User: What is the target, and where does the binder sit on it?

Expert: The target is RaiA, a ribosome-associated translation inhibitor from the Bacteroidota/Chlorobiota group. The binder, a nanobody, sits on a largely helical face that mixes hydrophobic and charged side chains. All structures and binding effects here are computed predictions, not measurements.

User: These are the sequences, each numbered sequentially rather than by an antibody scheme.

Target: MKFVFTSRHFKAHDSLKEFAEKEVDKLNKFFDGIMKCEVILSYEKPTNSIKIAEIIIDTNTHTVLTAKATSGDFLASMEMAFDKAVVQLKKLKDKLKSSHSPRLSDMMNF

Starting nanobody: EVQLVESGGGVVQPGGSLRLSCAASGSISRILSMAWYRQAPGKQRELVALISSFGVTFSADSVKGRFTISRVNAKDTVYLQMNSLRPEDTALYYCYMSSRRGDDASLYWGQGTLVTVSS

This is the structural model for those sequences.
Amino acid sequence: MKFVFTSRHFKAHDSLKEFAEKEVDKLNKFFDGIMKCEVILSYEKPTNSIKIAEIIIDTNTHTVLTAKATSGDFLASMEMAFDKAVVQLKKLKDKLKSSHSPRLSDMMNF
Amino acid sequence: EVQLVESGGGVVQPGGSLRLSCAASGSISRILSMAWYRQAPGKQRELVALISSFGVTFSADSVKGRFTISRVNAKDTVYLQMNSLRPEDTALYYCYMSSRRGDDASLYWGQGTLVTVSS
Repeated sequence: MKFVFTSRHFKAHDSLKEFAEKEVDKLNKFFDGIMKCEVILSYEKPTNSIKIAEIIIDTNTHTVLTAKATSGDFLASMEMAFDKAVVQLKKLKDKLKSSHSPRLSDMMNF
Repeated sequence: EVQLVESGGGVVQPGGSLRLSCAASGSISRILSMAWYRQAPGKQRELVALISSFGVTFSADSVKGRFTISRVNAKDTVYLQMNSLRPEDTALYYCYMSSRRGDDASLYWGQGTLVTVSS
């Protein structure tokens, strides 16, 4: 899996990039087909200190997943964005599994 | 309603150690991150350490190598082991947890526990 880290209009501390990379490495346990994961950190307005994390995942299914979160802190924003990404990866995995031959019990979510 | 309950603060000499703990009272479904923030008088609140739902940790440079964050998910509890304490670590320490609720996050803050490092 390819990892790309982008910080817009600021220089991210190495520890922040390292944290992001370690989090990205954990995504593989939720979906095998991740080809690339990009983490983008940005500000909306400097005076408001709105910190944005966006995660873009390219999959081998031609699906691109995106997750975005905002808060006053980049780590909090990344954590919320990663959680949203995990939810989407799990939904994609379930969609691919059920597209073969869905059963009534599977459709009722037993 | 969910409350975060901190404990472990107190007065300690420089070079000493403290262990902070924080537990959620009540049920929080799907806790994401757990963290400790601190605020010294006249200063802005700052992140001290964070532990992700994956167990990946972050620590501020000012505490790296001295403070260790950990969590026990079965107890909805986060810990901060504080070693080699310095007077500049004196602050009100806040527990923080985030959880996922649908497409939104719920953020929880403790009331804070005071840590005083003085000779």

What touches what?

Expert: In the nanobody's CDR2, F54 lies against target E23, K26, L27, F30 and V86, while L50, S52, V56 and F58 gather around target F19. R30 in CDR1 and R100 in CDR3 form salt bridges with target D83. This is our first working design.

User: Is the nanobody mutant L32N/V56N/T57F/F58V favourable or unfavourable for binding?

Expert: Strongly unfavourable, by prediction, and no reliable pose emerges. In the working design, L32 rests on target D83, V56 and F58 cover target F19, and T57 only grazes it. Losing nonpolar cover may be responsible, but the four substitutions cannot be separated.

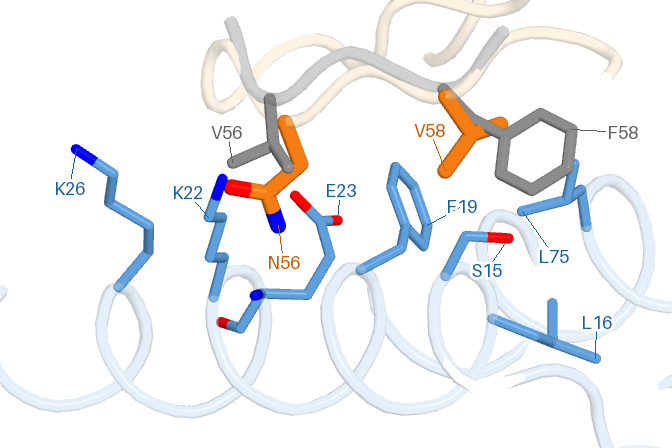
V56N/F58V laid onto the working design's pose near target F19, K22 and L75, with old side chains gray, new ones orange and target residues blue. In every panel, a dashed line is a polar contact in that particular model; the text counts only contacts that most of the models share.

User: Would you expect F58Y/R100L/A105V/S106A to loosen the nanobody's hold?

Expert: No, the predicted hold is much tighter, and this becomes the working design. Y58 keeps the contacts with target S15, F19 and L75. L100 trades the D83 salt bridge for packing on target V87, V105 reaches target D83 and K84 instead of M80, and position 106 makes no lasting contact either way. The pose shifts: R30 also loses its bridge, while binder S33 and S98 gain hydrogen bonds to D83. No single substitution can take the credit.

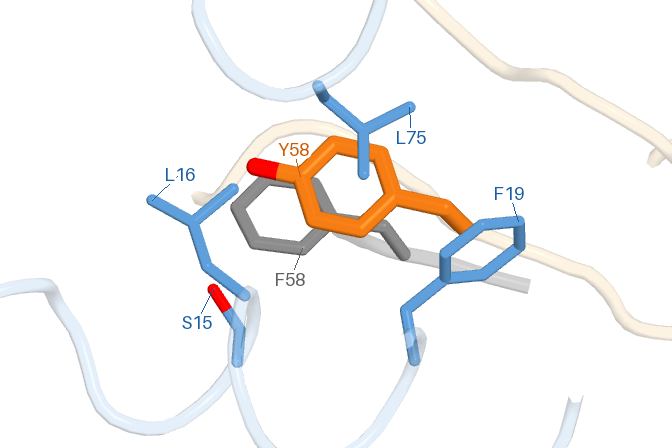
F58Y beside target S15, L16, F19 and L75.

User: Can you tell me whether S52M damages the interface?

Expert: Yes, predicted binding suffers badly, with no dependable pose. Binder S52 hydrogen-bonds to target E23. Methionine has no hydroxyl to do that, and its length may crowd the spot.

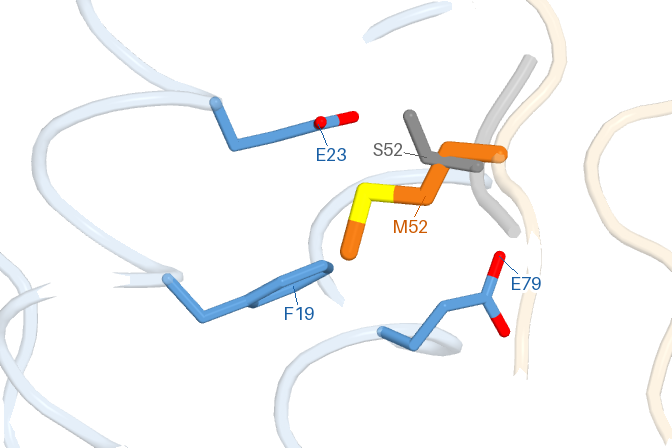
S52M laid onto the working design's pose near target F19, E23 and E79.

User: Does F54T improve binding?

Expert: No, modelled binding is far worse and the pose becomes uncertain. The binder's ring lies among target L27, F30, V86 and the stems of E23 and K26. Threonine is probably too short and polar to fill that space.

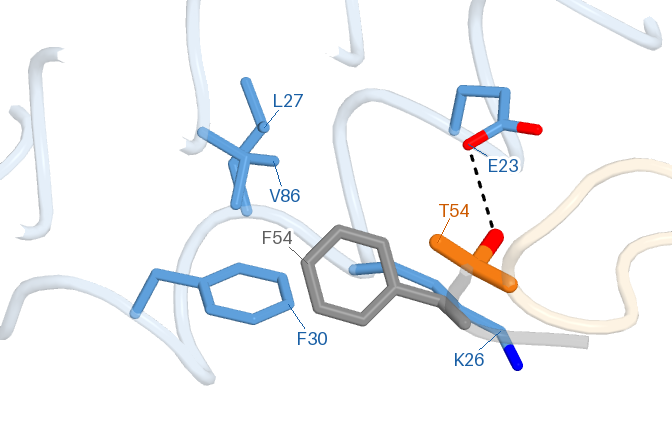
F54T among target E23, K26, L27, F30 and V86.

User: Will the target be bound less tightly after V56N/S98E/G102V/D104Q?

Expert: Yes, much less tightly, the prediction says, and it finds no convincing pose. Binder V56 packs against target F19, K22 and K26, and S98 bonds to target D83, whereas G102 and D104 only brush the target. Glutamate at 98 could repel D83, and asparagine at 56 may suit its greasy neighbours poorly.

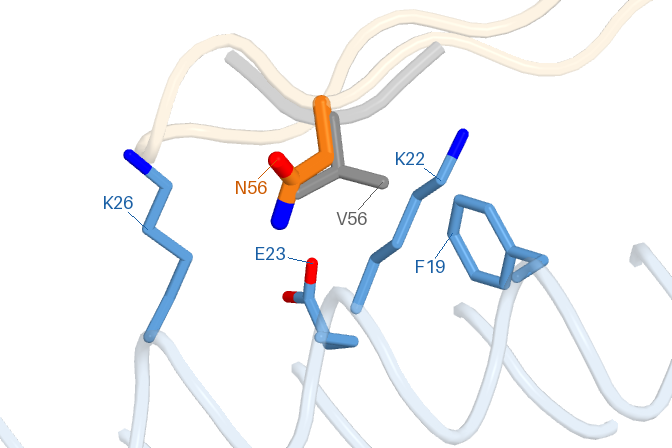
V56N laid onto the working design's pose near target F19, K22, E23 and K26.

User: Is D103P tolerated without loss of affinity?

Expert: No, predicted affinity drops sharply. Binder D103 packs against target K91 and forms a salt bridge with it, while proline merely grazes V87 and K91. The lost charge pair is a likely cause, though proline may also constrain CDR3.

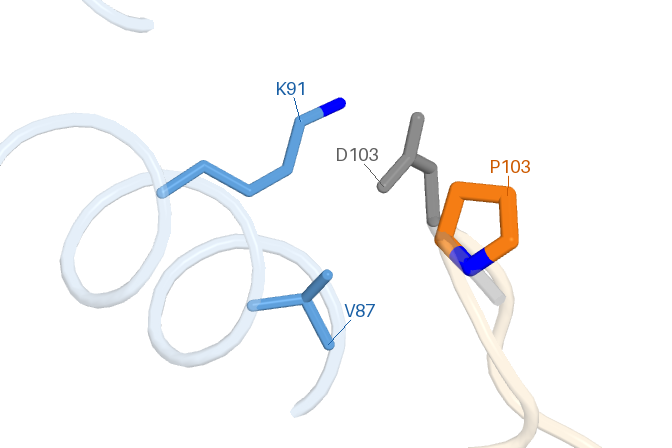
D103P beside target V87 and K91.

User: Is S53D favourable or unfavourable?

Expert: Very unfavourable in the model, which cannot place the nanobody with confidence. Binder S53 only skims target V86, so lost contacts explain little. A new negative charge near target E23 might be the trouble.

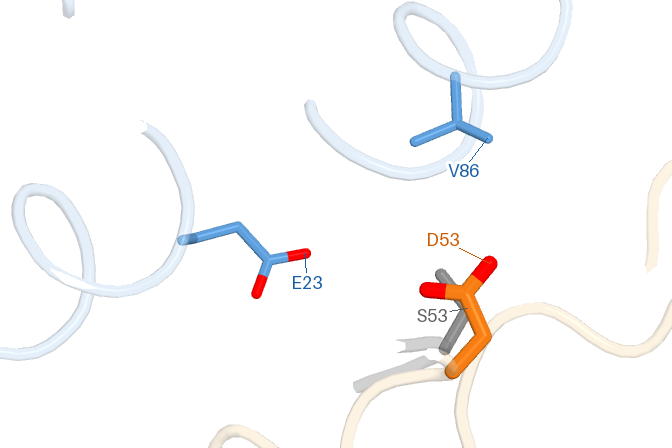
S53D laid onto the working design's pose near target E23 and V86.

User: Would you expect L100Y to loosen the hold?

Expert: No, it is predicted to tighten it, and Y100 joins the working design. Leucine packs on target V87; tyrosine keeps that contact and reaches K90, while binder L32 gains contact with target V86. The longer ring plausibly covers both the valine and the lysine's hydrocarbon stem.

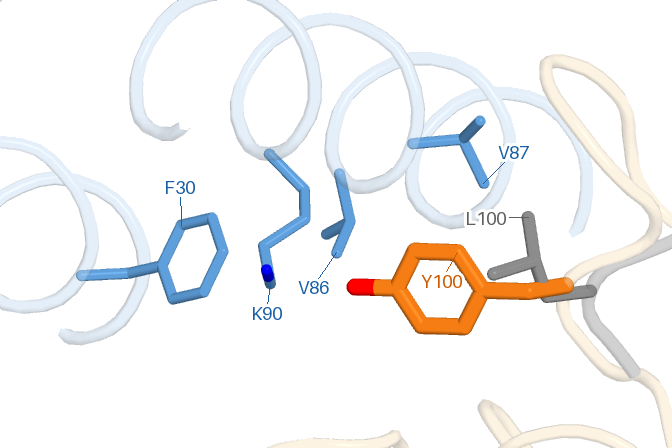
L100Y beside target F30, V86, V87 and K90.

User: Does S52K/S53I/Y58F/L107M damage the interface?

Expert: Yes, binding is expected to suffer heavily. K52 replaces the hydrogen bond to target E23 with salt bridges to E23, E79 and D83, and I53 reaches target F110. F58 and M107 keep their predecessors' contacts. However, binder S33, L50 and F54 lose packing on target E79, L75 and E23, respectively. The new bridges, and some added framework contacts, apparently fail to compensate.

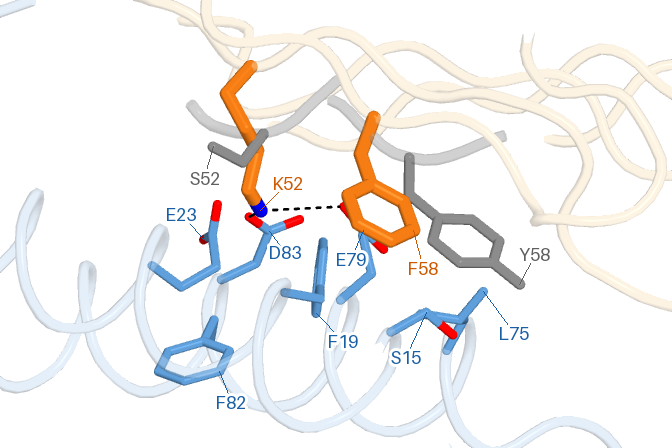
S52K/Y58F with target F19, E23, L75, E79 and D83.

User: Does R30M/F54L/Y96H/L107N improve binding?

Expert: No, computed binding is worse. M30 packs on target K90, removing a like-charge pairing, and L54 touches the same residues as the phenylalanine. But H96 loses a faint contact with target E79 and M80, N107 lets go of M80, and binder L32 and L50 slip off target V86 and L75. Thinner hydrophobic packing may outweigh the charge relief.

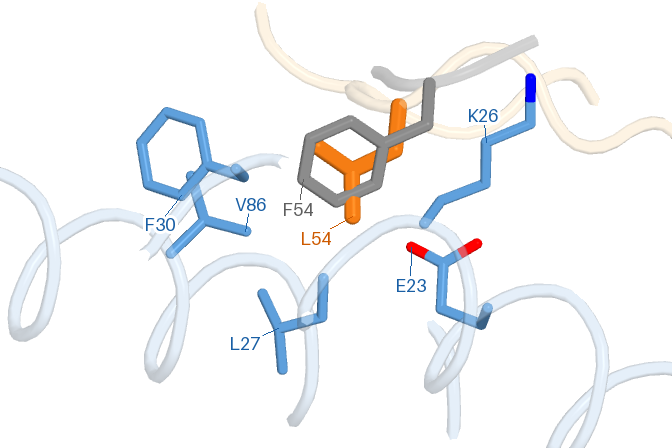
F54L among target E23, K26, L27, F30 and V86.

User: Will the target be bound less tightly after F54E/S98W/Y100W/V105W?

Expert: Yes, far less tightly by prediction, with no trustworthy pose. E54 would bring a charge to the hydrophobic patch around target L27 and F30. The tryptophans replace residues that contact target D83, K84, V87 and K90, and may be too bulky together.

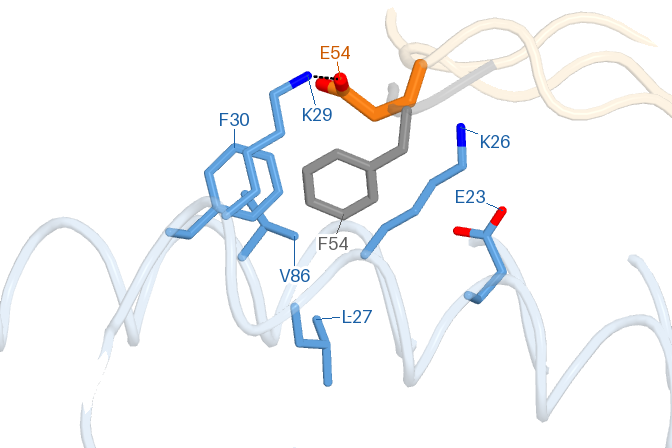
F54E near target E23, K26, L27, F30 and V86.

User: Is S52T/S53G/V56A/D103L tolerated without loss of affinity?

Expert: No, much of the predicted affinity is lost, and the nanobody docks differently. T52 hydrogen-bonds to target E79 instead of E23, G53 grazes E79, A56 moves from target F19, K22 and K26 to L75, and L103 loses target K91. These substitutions seem to remove several anchors of the previous pose.

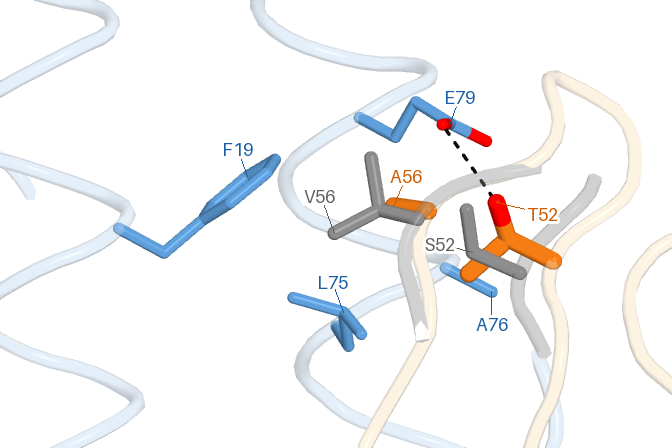
S52T/V56A near target F19, L75, A76 and E79, with the old binder laid onto the new pose.

User: Is S52Y favourable or unfavourable?

Expert: The prediction is strongly unfavourable, without a settled pose. Tyrosine has a hydroxyl, but carries it much farther out than serine does, so it probably cannot fit and reproduce the bond to target E23.

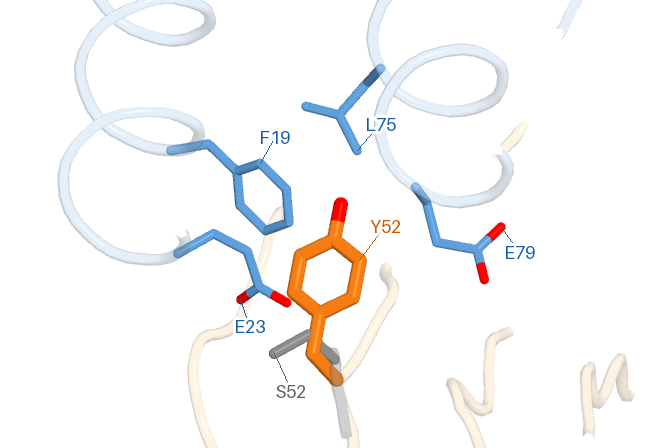
S52Y laid onto the working design's pose near target F19, E23, L75 and E79.

User: Would you expect L32K/Y58F/Y96H/L107M to loosen the hold?

Expert: Yes, the modelled hold loosens greatly. K32 still touches target D83 but loses V86, and H96 drifts out of contact. F58 stays on target F19 and L75, adding S15, and M107 stays on M80. Binder S33 and S98 both lose their hydrogen bonds to D83, and Y100 leaves target K90 for D83. Disruption around that aspartate is a plausible cause.

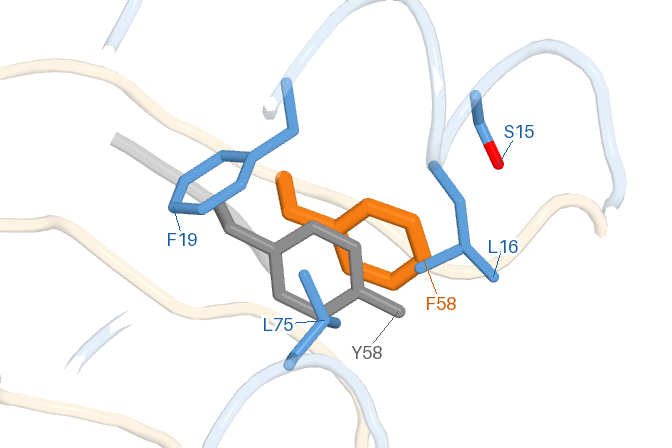
Y58F beside target S15, L16, F19 and L75.

User: Can you tell me whether S52T/F54E/V56G/Y100L damages the interface?

Expert: Yes, predicted binding suffers severely, and no credible pose remains. Three substitutions alter the CDR2 residues facing target F19, E23 and F30, adding a charge and removing nonpolar bulk. The fourth gives up the tyrosine that reaches target K90. Any of them could contribute.

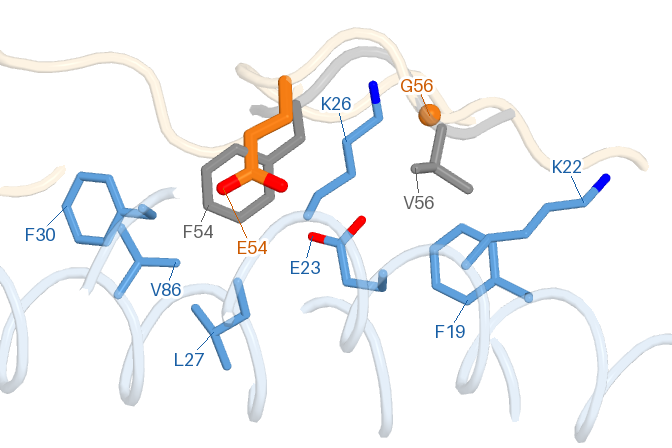
F54E/V56G laid onto the working design's pose near target F19, K22, K26, L27 and F30.

User: Does L32I/L50A/Y96K/Y100Q improve binding?

Expert: No, it is computed to make binding much worse. I32 preserves the contacts with target D83 and V86, and K96 gains a salt bridge to target E79. Yet A50 loses target F19 and L75 and only grazes E79, while Q100 keeps V87 but misses K90. The lost packing probably matters more than the added bridge.

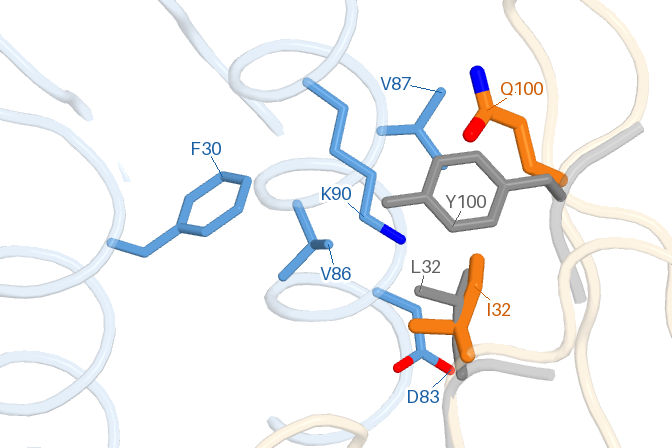
L32I/Y100Q near target D83, V86, V87 and K90.

User: Will the target be bound less tightly after V56A?

Expert: Yes, much less tightly in the prediction, and the pose is no longer well defined. Binder V56 nestles against target F19, K22 and K26. Alanine is also nonpolar but has two fewer carbons, suggesting that size matters here too.

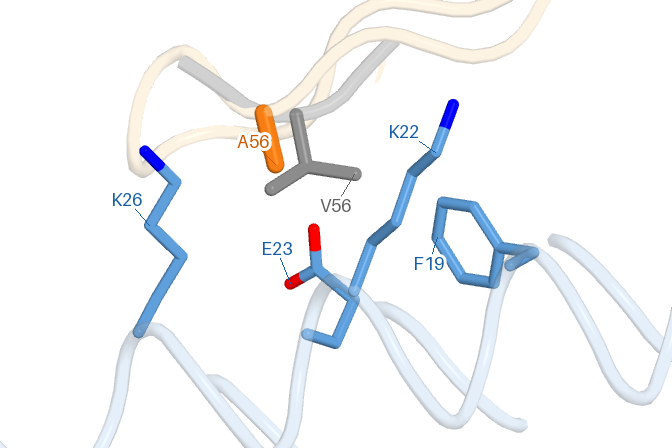
V56A beside target F19, K22, E23 and K26.

User: Which design comes out best overall?

Expert: The working design carrying F58Y/R100Y/A105V/S106A. It is predicted to bind far better than the start, with a confidently modelled interface.

Final nanobody: EVQLVESGGGVVQPGGSLRLSCAASGSISRILSMAWYRQAPGKQRELVALISSFGVTYSADSVKGRFTISRVNAKDTVYLQMNSLRPEDTALYYCYMSSYRGDDVALYWGQGTLVTVSS

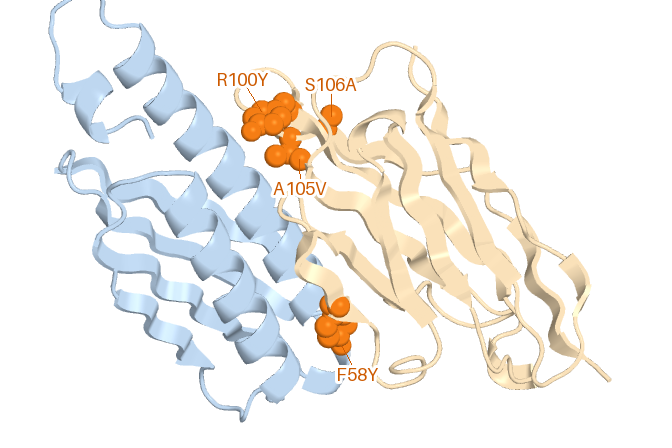
The whole final complex, target pale blue and binder pale orange, with side chains that differ from the start as orange spheres.

User: What does this target want from a binder?

Expert: The predictions favour hydrophobic cover from CDR2: phenylalanine at 54 against target L27, F30 and V86, valine at 56 against F19 and the nearby lysine stems, and L50 and an aromatic at 58 over F19 and L75. In CDR3 they favour tyrosine at 100 across target V87 and K90, and aspartate at 103 opposite K91.

Beside the target's acidic residues they favour serines, with binder S52 bonding to E23, and S33 and S98 to D83. Binder L32, V105 and L107 complete the packing, although the evidence for them, as for 33, 50, 58 and 98, comes only from contacts or combined substitutions.

They argue against enlarging 52, placing an acid at 53, shrinking 54 or 56 or making them polar, and sacrificing packing for extra salt bridges.